Target, ribonuclease P protein component from Lachnospiraceae: MKNKDFQIIYKEGKSYANKYLVMYIRENNTDHNRLGISVSKKVGNSIVRHRLTRLIRESYRLQEEHFKRGLDIVVIAKNSAKGKSYHDIESALLHLGSLHEIIE

Starting antibody Fv, with heavy (HC) and light (LC) chains each numbered sequentially: VH: QVQLQQPGAELVKPGASVKLSCKASGYTATLVFMHWVKQRPGRGLEWIGRIFTEFDRTAYNEKFKSKATLTVDKPSSTAYMALSSLTSADSAVYYCARIELGGGKYSSYWGQGTTLTVSS VL: QAVVTQESALTTSPGETVTLTCRSSTGAGARGSYGNWVQEKPDHLFTGLIGGKGRRFPGVPARFSGSLIGDKAALTITGGQTEDEAIYFCALRYDRVRVFGGGTKLTVL

The two are predicted to dock like this:
């Protein structure tokens, strides 16, 4: 996803948050999903941010079959996500999917 | 290995309700879909619904939305399906099927089924 | 309501490769899902074989594979064995709902 896509979804998308993540969703009129990931510099250094991005991306890759199709999805890591395990991040992702009612 | 324990048979009268159980034993995961499936002779399988047990989020086949209610008791690792206003059309074998997720785990388990007989 | 169609019966021989298919009447349910595949053996012994994205569940023999062929979900048994004689159901997903096909009886002779 490009920077303009992020701005559109932040402005027009539906959002929920939990302890570790924020998720925005918006319908995209296609039959597939797009994922964007945002980790602020306030969360940590480049090593921390890259790790969190990998954990979110890998958990989404393994679990996306359970999501409704046709969505642009942006996931934002919160400061509290720093140092959390793959399992914690995966659970947080699926929890947000359930709150958005997009877990199928 | 996880095992799913279902009662073998239930006999109930028309108009009554029943609550079918599915207990997971052995070791269990935290991210679980529990599905329920109906089988009648010559009619194949019908998906009733599922519950995402960690978050108590359900989805139902529209055909069963007014018939079935899915719940879970997390401490006992037991899923339940309540069936209401029973008729002879509800006589069937009912299976629970469990999908465990998370941590690279991706596992499927099936119960042996409960034979429900609705008879006056 | 969408209808999911499978071959009613197929015959194969030990060592042969056989492909079972699963098609939605609307075409939408098979795209990107690969179908979920379940084996039924006597008496009512169900085993999950293939989950989403064609992933084989742990303990399922490597001869079983899931794929997409055009608008169909497919289960391929490469080098079939006599114990593979069973009924095979697929389930396709429509939003949050699953629909089973009628099942394919595989005979291994």
């Amino acid at each position: 996803m490009k920077n303009k896509d992020f701005q559109i979804i932040y402005k027009e998308g539906k959002s929920y948050a939990n302890k570790y993540l924020v998720m925005y969703i918006r319908e995209n009129n296609t039959d597939h999903n797009r994922l964007g990931i945002s980790v602020s510099k306030k969360v940590g250094n480049s090593i921390v941010r890259h790790r969190l991005t990998r954990l979110i991306r890998e958990s989404y890759r393994l679990q996306e079959e359970h999501f409704k199709r046709g969505l642009d999805i942006v996931v934002i890591a919160k400061n509290s996500a720093k140092g959390k395990s793959y399992h914690d991040i995966e659970s947080a992702l699926l929890h947000l999917g359930s709150l958005h009612e997009i877990i199928e | 290995q996880v095992q799913l324990q279902q009662p073998g048979a239930e006999l109930v009268k028309p108009g009554a309700s029943v609550k079918l159980s599915c207990k997971a034993s052995g070791y269990t995961a935290t991210l679980v879909f529990m599905h329920w499936v109906k089988q009648r002779p010559g009619r194949g399988l019908e998906w009733i619904g599922r519950i995402f047990t960690e978050f108590d989020r359900t989805a139902y086949n529209e055909k069963f939305k007014s018939k079935a209610t899915l719940t879970v008791d997390k401490p006992s690792s037991t899923a339940y399906m309540a069936l209401s206003s029973l008729t002879s059309a509800d006589s069937a074998v009912y299976y629970c099927a469990r999908i465990e997720l998370g941590g690279g785990k991706y596992s499927s388990y099936w119960g042996q089924g409960t034979t429900l007989t609705v008879s006056s | 309501q969408a209808v999911v169609t499978q071959e009613s019966a197929l015959t194969t021989s030990p060592g042969e490769t056989v492909t079972l298919t699963c098609r939605s009447s609307t075409g939408a349910g098979a795209r990107g899902s690969y179908g979920n595949w379940v084996q039924e053996k006597p008496d009512h012994l169900f085993t999950g074989l293939i989950g989403g994205k064609g992933r084989r569940f742990p303990g399922v023999p490597a001869r079983f594979s899931g794929s997409l062929i055009g608008d169909k979900a497919a289960l391929t048994i490469t080098g079939g064995q006599t114990e593979d004689e069973a009924i095979y159901f697929c389930a396709l997903r429509y939003d949050r709902v699953r629909v089973f096909g009628g099942g394919t009886k595989l005979t291994v002779l």

Every structure and effect described here comes from a computer prediction, and none has been measured.

Q: LC Lys53, in CDR-L2, forms a salt bridge with target Glu64 and rests against Glu65. What does the swap K53S do?

A: It is predicted to boost binding, and this design becomes the parent for the next swaps. Ser53 gives up the salt bridge and lies against target His66. The pose shifts, bringing HC Thr30 onto target Ser91 and Leu94, and HC Leu31 from Glu90 to Ile103. The gain may owe more to this reseating than to serine itself.

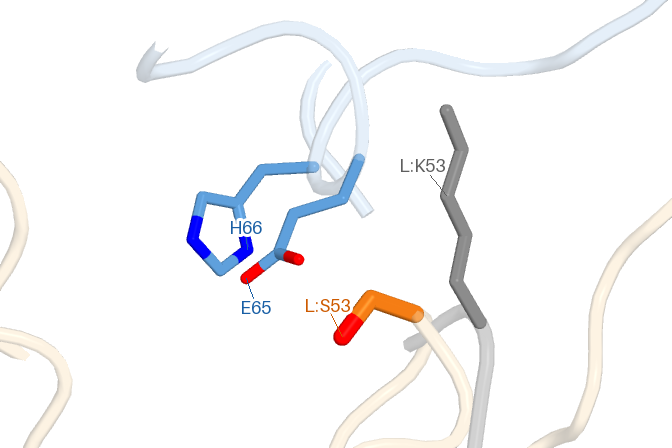
LC K53S near target Glu65 and His66, with the old binder overlaid on the new pose, the old side chain gray, the new one orange and target residues blue. These views use one predicted model apiece and draw its polar contacts as dashes; the description keeps to bonds found in a majority of the models.

Q: HC Gly102 grazes target Gln63, Glu90 and Leu94. LC Gly52 grazes target Glu104, and LC Arg55 forms a salt bridge with Glu65. How does a design with HC G102I, LC G52T and LC R55H fare?

A: It comes out far behind in the prediction, and the model cannot place it reliably on the target. Crowding at either glycine or loss of the arginine's charge could be responsible.

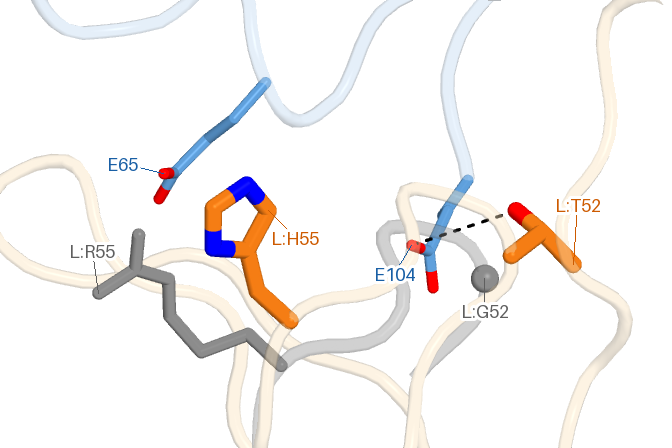
LC R55H and G52T, with target Glu65 and Glu104.

Q: What happens with the single swap HC G102L, at that CDR-H3 glycine beside target Gln63, Glu90 and Leu94?

A: The calculation strongly disfavors it. Leu102 reaches target His87, but the pose moves, and HC Thr30 loses Ser91 and Leu94 while HC Leu31 loses Ile103. The loop probably needs glycine's small size or flexibility to sit against this helix.

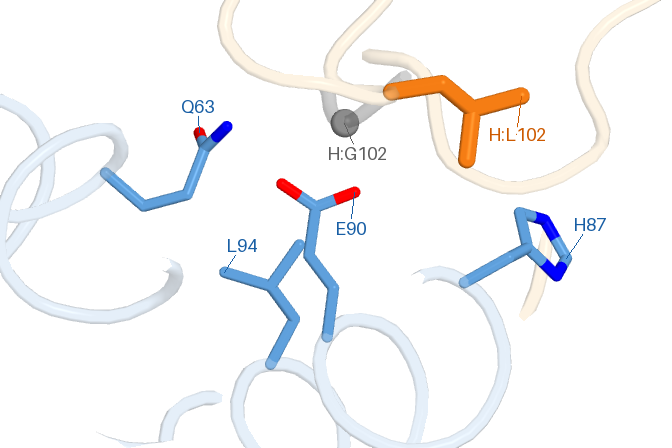
HC G102L, with target Gln63, His87, Glu90 and Leu94.

Q: LC Arg31, in CDR-L1, only brushes target Arg69. What is the effect of R31I?

A: Predicted binding is essentially unchanged, and the parent stays. Ile31 makes no lasting contact, suggesting that the arginine contributes little in this pose.

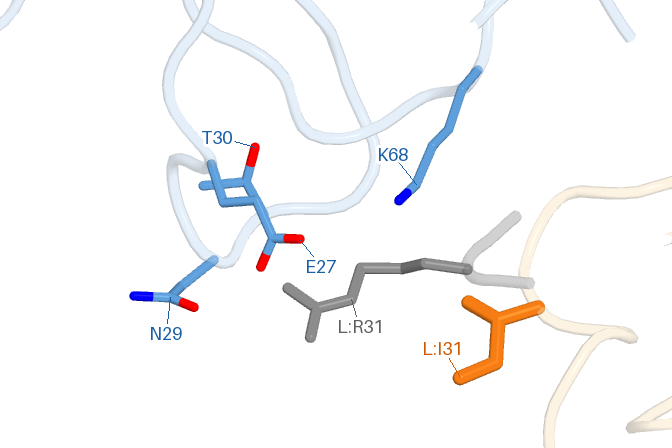
LC R31I, with target Glu27, Asn29, Thr30 and Lys68.

Q: Its neighbor LC Gly32 also skims target Arg69. What about G32N?

A: The design comes out level with the parent. Asn32 lightly touches target Thr30, Arg69 and Glu104, so there seems to be room for a side chain but no firm partner for it.

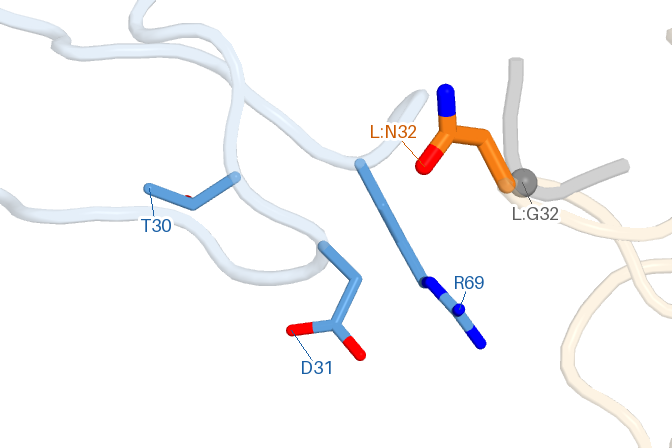
LC G32N, with target Thr30, Asp31 and Arg69.

Q: How does R31L compare, again replacing the LC arginine that brushes target Arg69?

A: The calculation is indifferent. Like isoleucine, leucine finds no stable contact, so branching appears not to matter here.

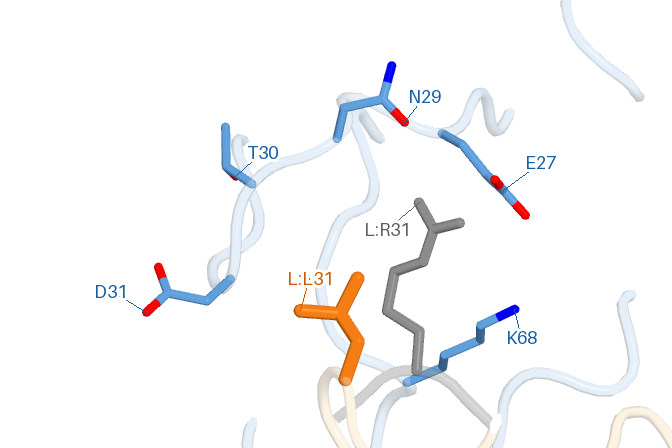
LC R31L, with target Glu27, Asn29, Thr30, Asp31 and Lys68.

Q: HC Phe52, in CDR-H2, leans on target Ser98. What follows from F52G?

A: The prediction hardly moves, and the swap is not kept. Gly52 has no consistent contact with the target. A large nonpolar ring against a small polar serine is apparently worth little.

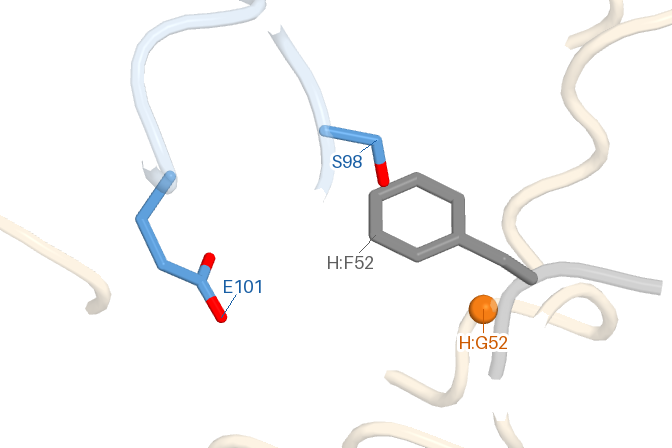
HC F52G, with target Ser98 and Glu101.

Q: HC Leu31 sits against target Leu94 and Ile103, the HC Gly103 backbone hydrogen-bonds to target Glu90, and LC Arg96 lies along target Glu101. What do HC L31I, HC G103R and LC R96F do together?

A: They are predicted to diminish binding sharply. Ile31 touches target Ser91 and Leu94 but not Ile103, Arg103 keeps the backbone bond and reaches His87, and Phe96 stays on Glu101. In the shifted pose, HC Thr30 loses its helix contacts and HC Arg57 loses a hydrogen bond to the target Leu99 backbone. Bulk in CDR-H3 is a plausible cause, though no swap is isolated.

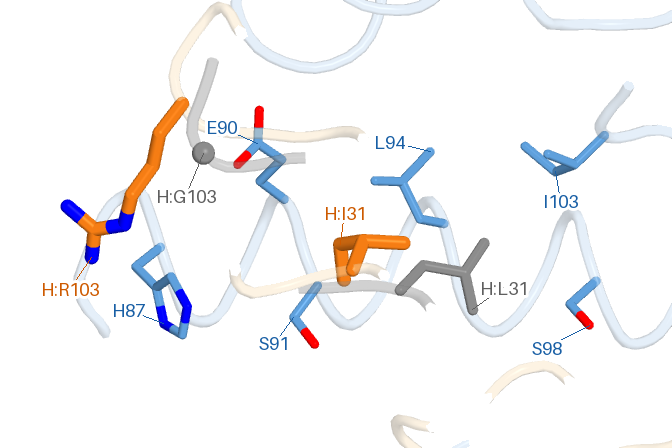
HC L31I and G103R, with target His87, Glu90, Ser91, Leu94, Ser98 and Ile103.

Q: HC Leu31 contacts target Leu94 and Ile103, HC Phe55 covers His95 and Ser98, and HC Tyr106 meets His66. Where does a design with HC L31Q, F55M and Y106L land?

A: Behind the parent in the prediction. Gln31 keeps only Leu94, Met55 keeps only Ser98, and Leu106 remains on His66. The pose shifts, with HC Leu101 gaining target Leu94 and HC Thr30 leaving the helix. Thinner nonpolar packing may explain the loss, but the three swaps cannot be separated.

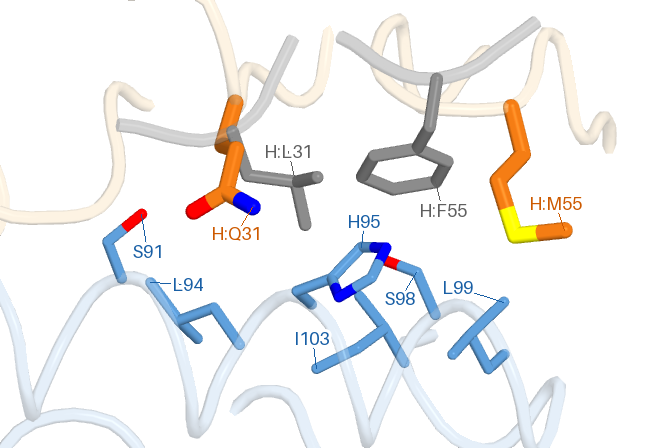
HC L31Q and F55M, with target Ser91, Leu94, His95, Ser98, Leu99 and Ile103.

Q: HC Phe52 rests on target Ser98, while LC Arg31 and Gly32 skim target Arg69. What comes of combining HC F52S, LC R31N and LC G32L?

A: The calculation disfavors the combination. Ser52 just reaches Ser98, Asn31 holds no contact, and Leu32 grazes target Thr30 and Arg69. Each position tolerates a different single swap, and these faint contacts do not explain the decline.

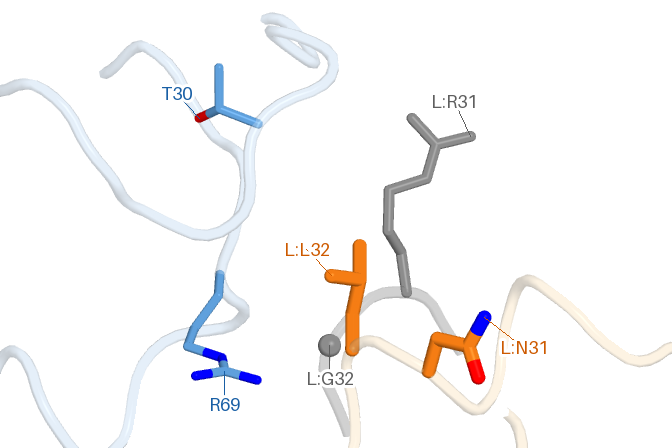
LC R31N and G32L near target Thr30 and Arg69, with the old binder overlaid on the new pose.

Q: HC Tyr106 lies against target His66, LC Arg31 brushes Arg69, and LC Arg96 lies along Glu101. What is the result of HC Y106T, LC R31I and LC R96A?

A: This design comes out ahead in the prediction and becomes the parent. Thr106 both touches and hydrogen-bonds to His66, Ile31 now rests on Arg69, and Ala96 grazes target Glu104. As the pose shifts, HC Phe52 moves from target Ser98 to Ile103 and HC Leu101 gains Gln63, while HC Leu31 loses Leu94 and HC Arg50 loses a salt bridge to Glu101. Since R31I alone is neutral, the gain probably involves the new hydrogen bond, the smaller residue at LC 96, or the swaps acting jointly.

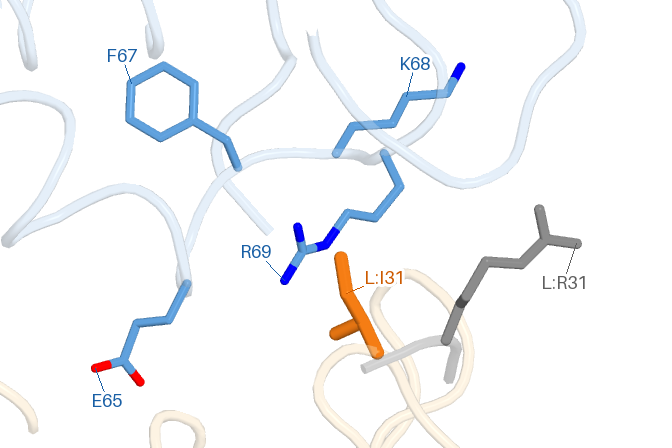
LC R31I near target Glu65, Phe67, Lys68 and Arg69, with the old binder overlaid on the new pose.

Q: HC Gly103 hydrogen-bonds through its backbone to the acidic target Glu90. What does G103K do?

A: It is predicted to diminish binding. The backbone bond survives, but the lysine forms no salt bridge. It likely costs the loop some of glycine's conformational freedom while adding nothing.

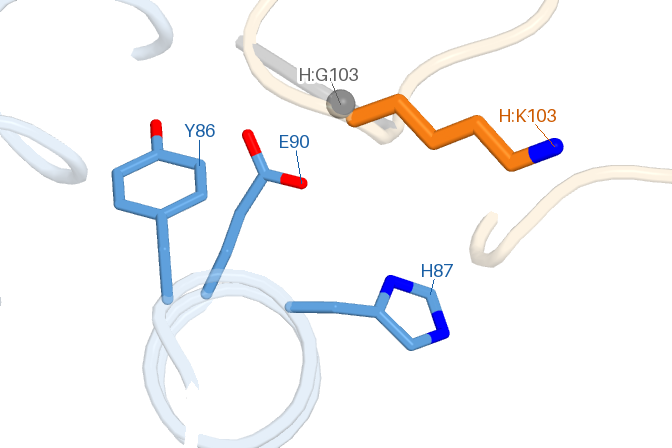
HC G103K, with target Tyr86, His87 and Glu90.

Q: In the current parent, HC Phe52 contacts target Ile103. How does F52L fare?

A: The calculation favors it, making this design the new parent. Leu52 keeps the same partner. A smaller aliphatic side chain may fit the isoleucine more comfortably than a flat ring, although the contacts alone show no difference.

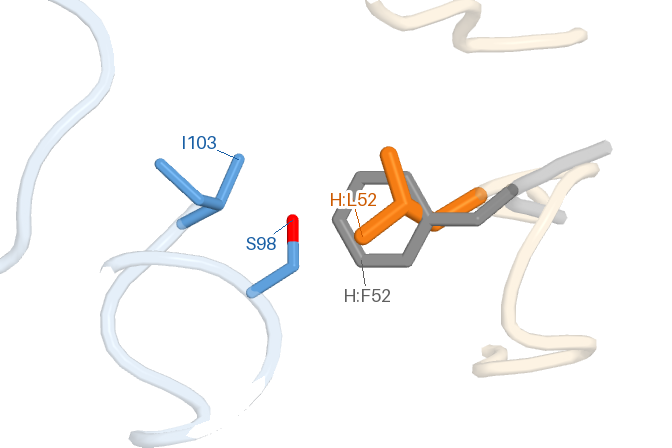
HC F52L, with target Ser98 and Ile103.

Q: HC Thr106 touches target His66 and hydrogen-bonds to it. What happens with T106N?

A: The design falls behind in the prediction. Asn106 bonds to target Gln63 instead, while HC Leu101 and the HC Lys105 backbone both lose their hold on Gln63. Asparagine seems to abandon His66 only to compete with its own neighbors.

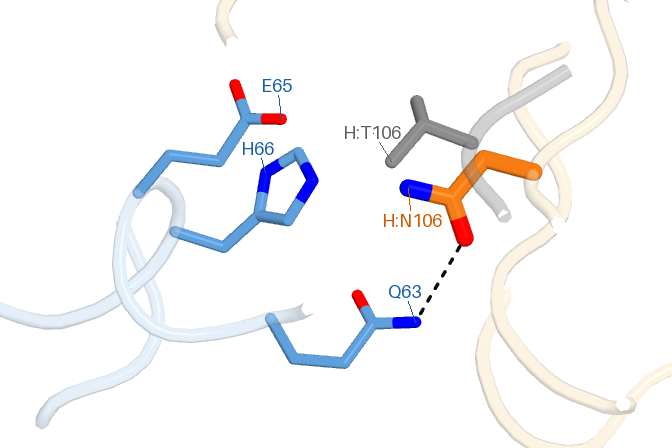
HC T106N, with target Gln63, Glu65 and His66.

Q: LC Ser53 now lies against target Glu65 and hydrogen-bonds to it through both backbone and side chain. What does the reverse swap, S53K, do?

A: Predicted binding stays about the same, and serine is retained. Lys53 trades the hydrogen bonds for a salt bridge with target Glu64 and still touches Glu65. The two arrangements appear comparable, so serine's earlier advantage probably depends on the surrounding pose.

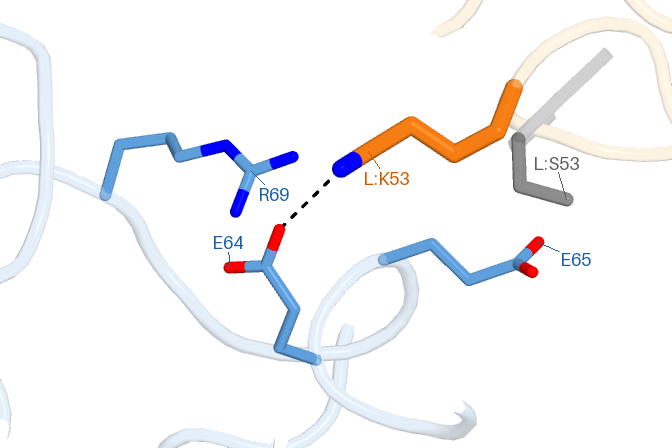
LC S53K, with target Glu64, Glu65 and Arg69.

Q: HC Thr30 contacts target Ser91 and Leu94, the LC Gly52 backbone hydrogen-bonds to Glu65, and LC Asp95 sits near the like-charged Glu104. What do HC T30S, LC G52H and LC D95W do together?

A: The calculation disfavors them by a wide margin. Ser30 bonds to target Glu90, His52 moves to Glu104, and Trp95 spreads over Lys68, Glu101 and Ile102. The pose changes, and despite new contacts elsewhere, HC Leu31 and Leu52 lose target Ile103 and HC Phe55 loses Ser98. Any relief of charge repulsion seems outweighed by this disruption, which cannot be assigned to one swap.

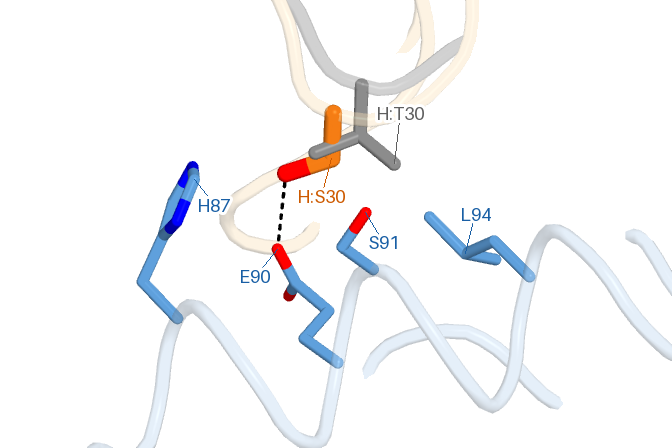
HC T30S, with target His87, Glu90, Ser91 and Leu94.

Q: LC Arg55 forms a salt bridge with target Glu65 and hydrogen-bonds to the Leu62 backbone. What is the effect of R55N?

A: It is predicted to diminish binding. Asn55 makes only glancing contact with Glu65, presumably lacking both the reach and the charge for arginine's interactions.

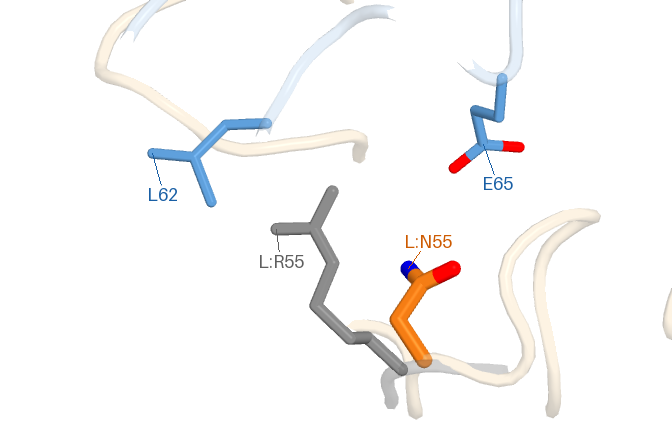
LC R55N, with target Leu62 and Glu65.

The best design carries HC F52L and Y106T with LC R31I, K53S and R96A. It comes out far ahead of the start in the prediction, with a confidently modelled interface.

Its sequence is: VH: QVQLQQPGAELVKPGASVKLSCKASGYTATLVFMHWVKQRPGRGLEWIGRILTEFDRTAYNEKFKSKATLTVDKPSSTAYMALSSLTSADSAVYYCARIELGGGKTSSYWGQGTTLTVSS VL: QAVVTQESALTTSPGETVTLTCRSSTGAGAIGSYGNWVQEKPDHLFTGLIGGSGRRFPGVPARFSGSLIGDKAALTITGGQTEDEAIYFCALRYDAVRVFGGGTKLTVL

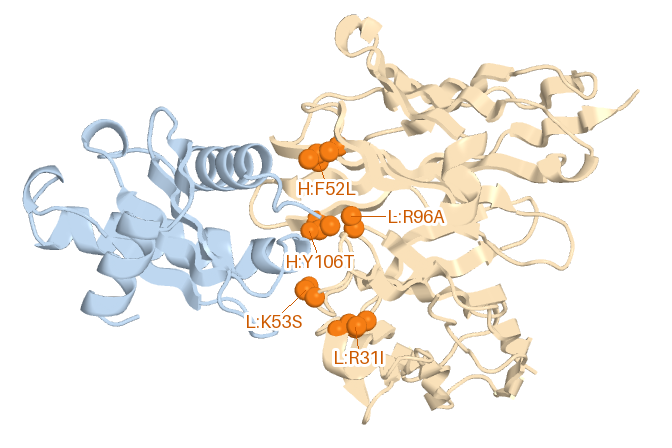
The final complex, with the target pale blue, the binder pale orange and the side chains that differ from the start as orange spheres.

Against this target, the predictions favor a compact CDR-H3. HC Gly103 and Gly104 offer backbone hydrogen bonds to target Glu90, and every design that enlarges HC Gly102 or Gly103 falls behind. HC Leu101 lies across target Gln63, His66 and Leu94, and threonine is preferred to asparagine at HC 106, where it bonds to His66.

The predictions also favor nonpolar cover for target Ile103, supplied by HC Leu31, Phe33 and Leu52, with leucine preferred to phenylalanine at 52. Along the nearby helix, HC Thr30 holds target Ser91 and Leu94, and HC Phe55 holds His95 and Ser98. Loss of the Thr30 packing recurs among disfavored designs.

The target's acidic residues are met by arginines: LC Arg55 at Glu65, HC Arg57 at Glu101 and LC Arg93 at Glu104, though only Arg55 is tested directly. LC 53 accepts serine or lysine in the later pose, and single swaps at LC 31 and 32 make little difference. The calculation argues against shortening LC Arg55, against adding positive charge merely because an acid is nearby and, less certainly, against enlarging LC Gly52, which is changed only in combinations.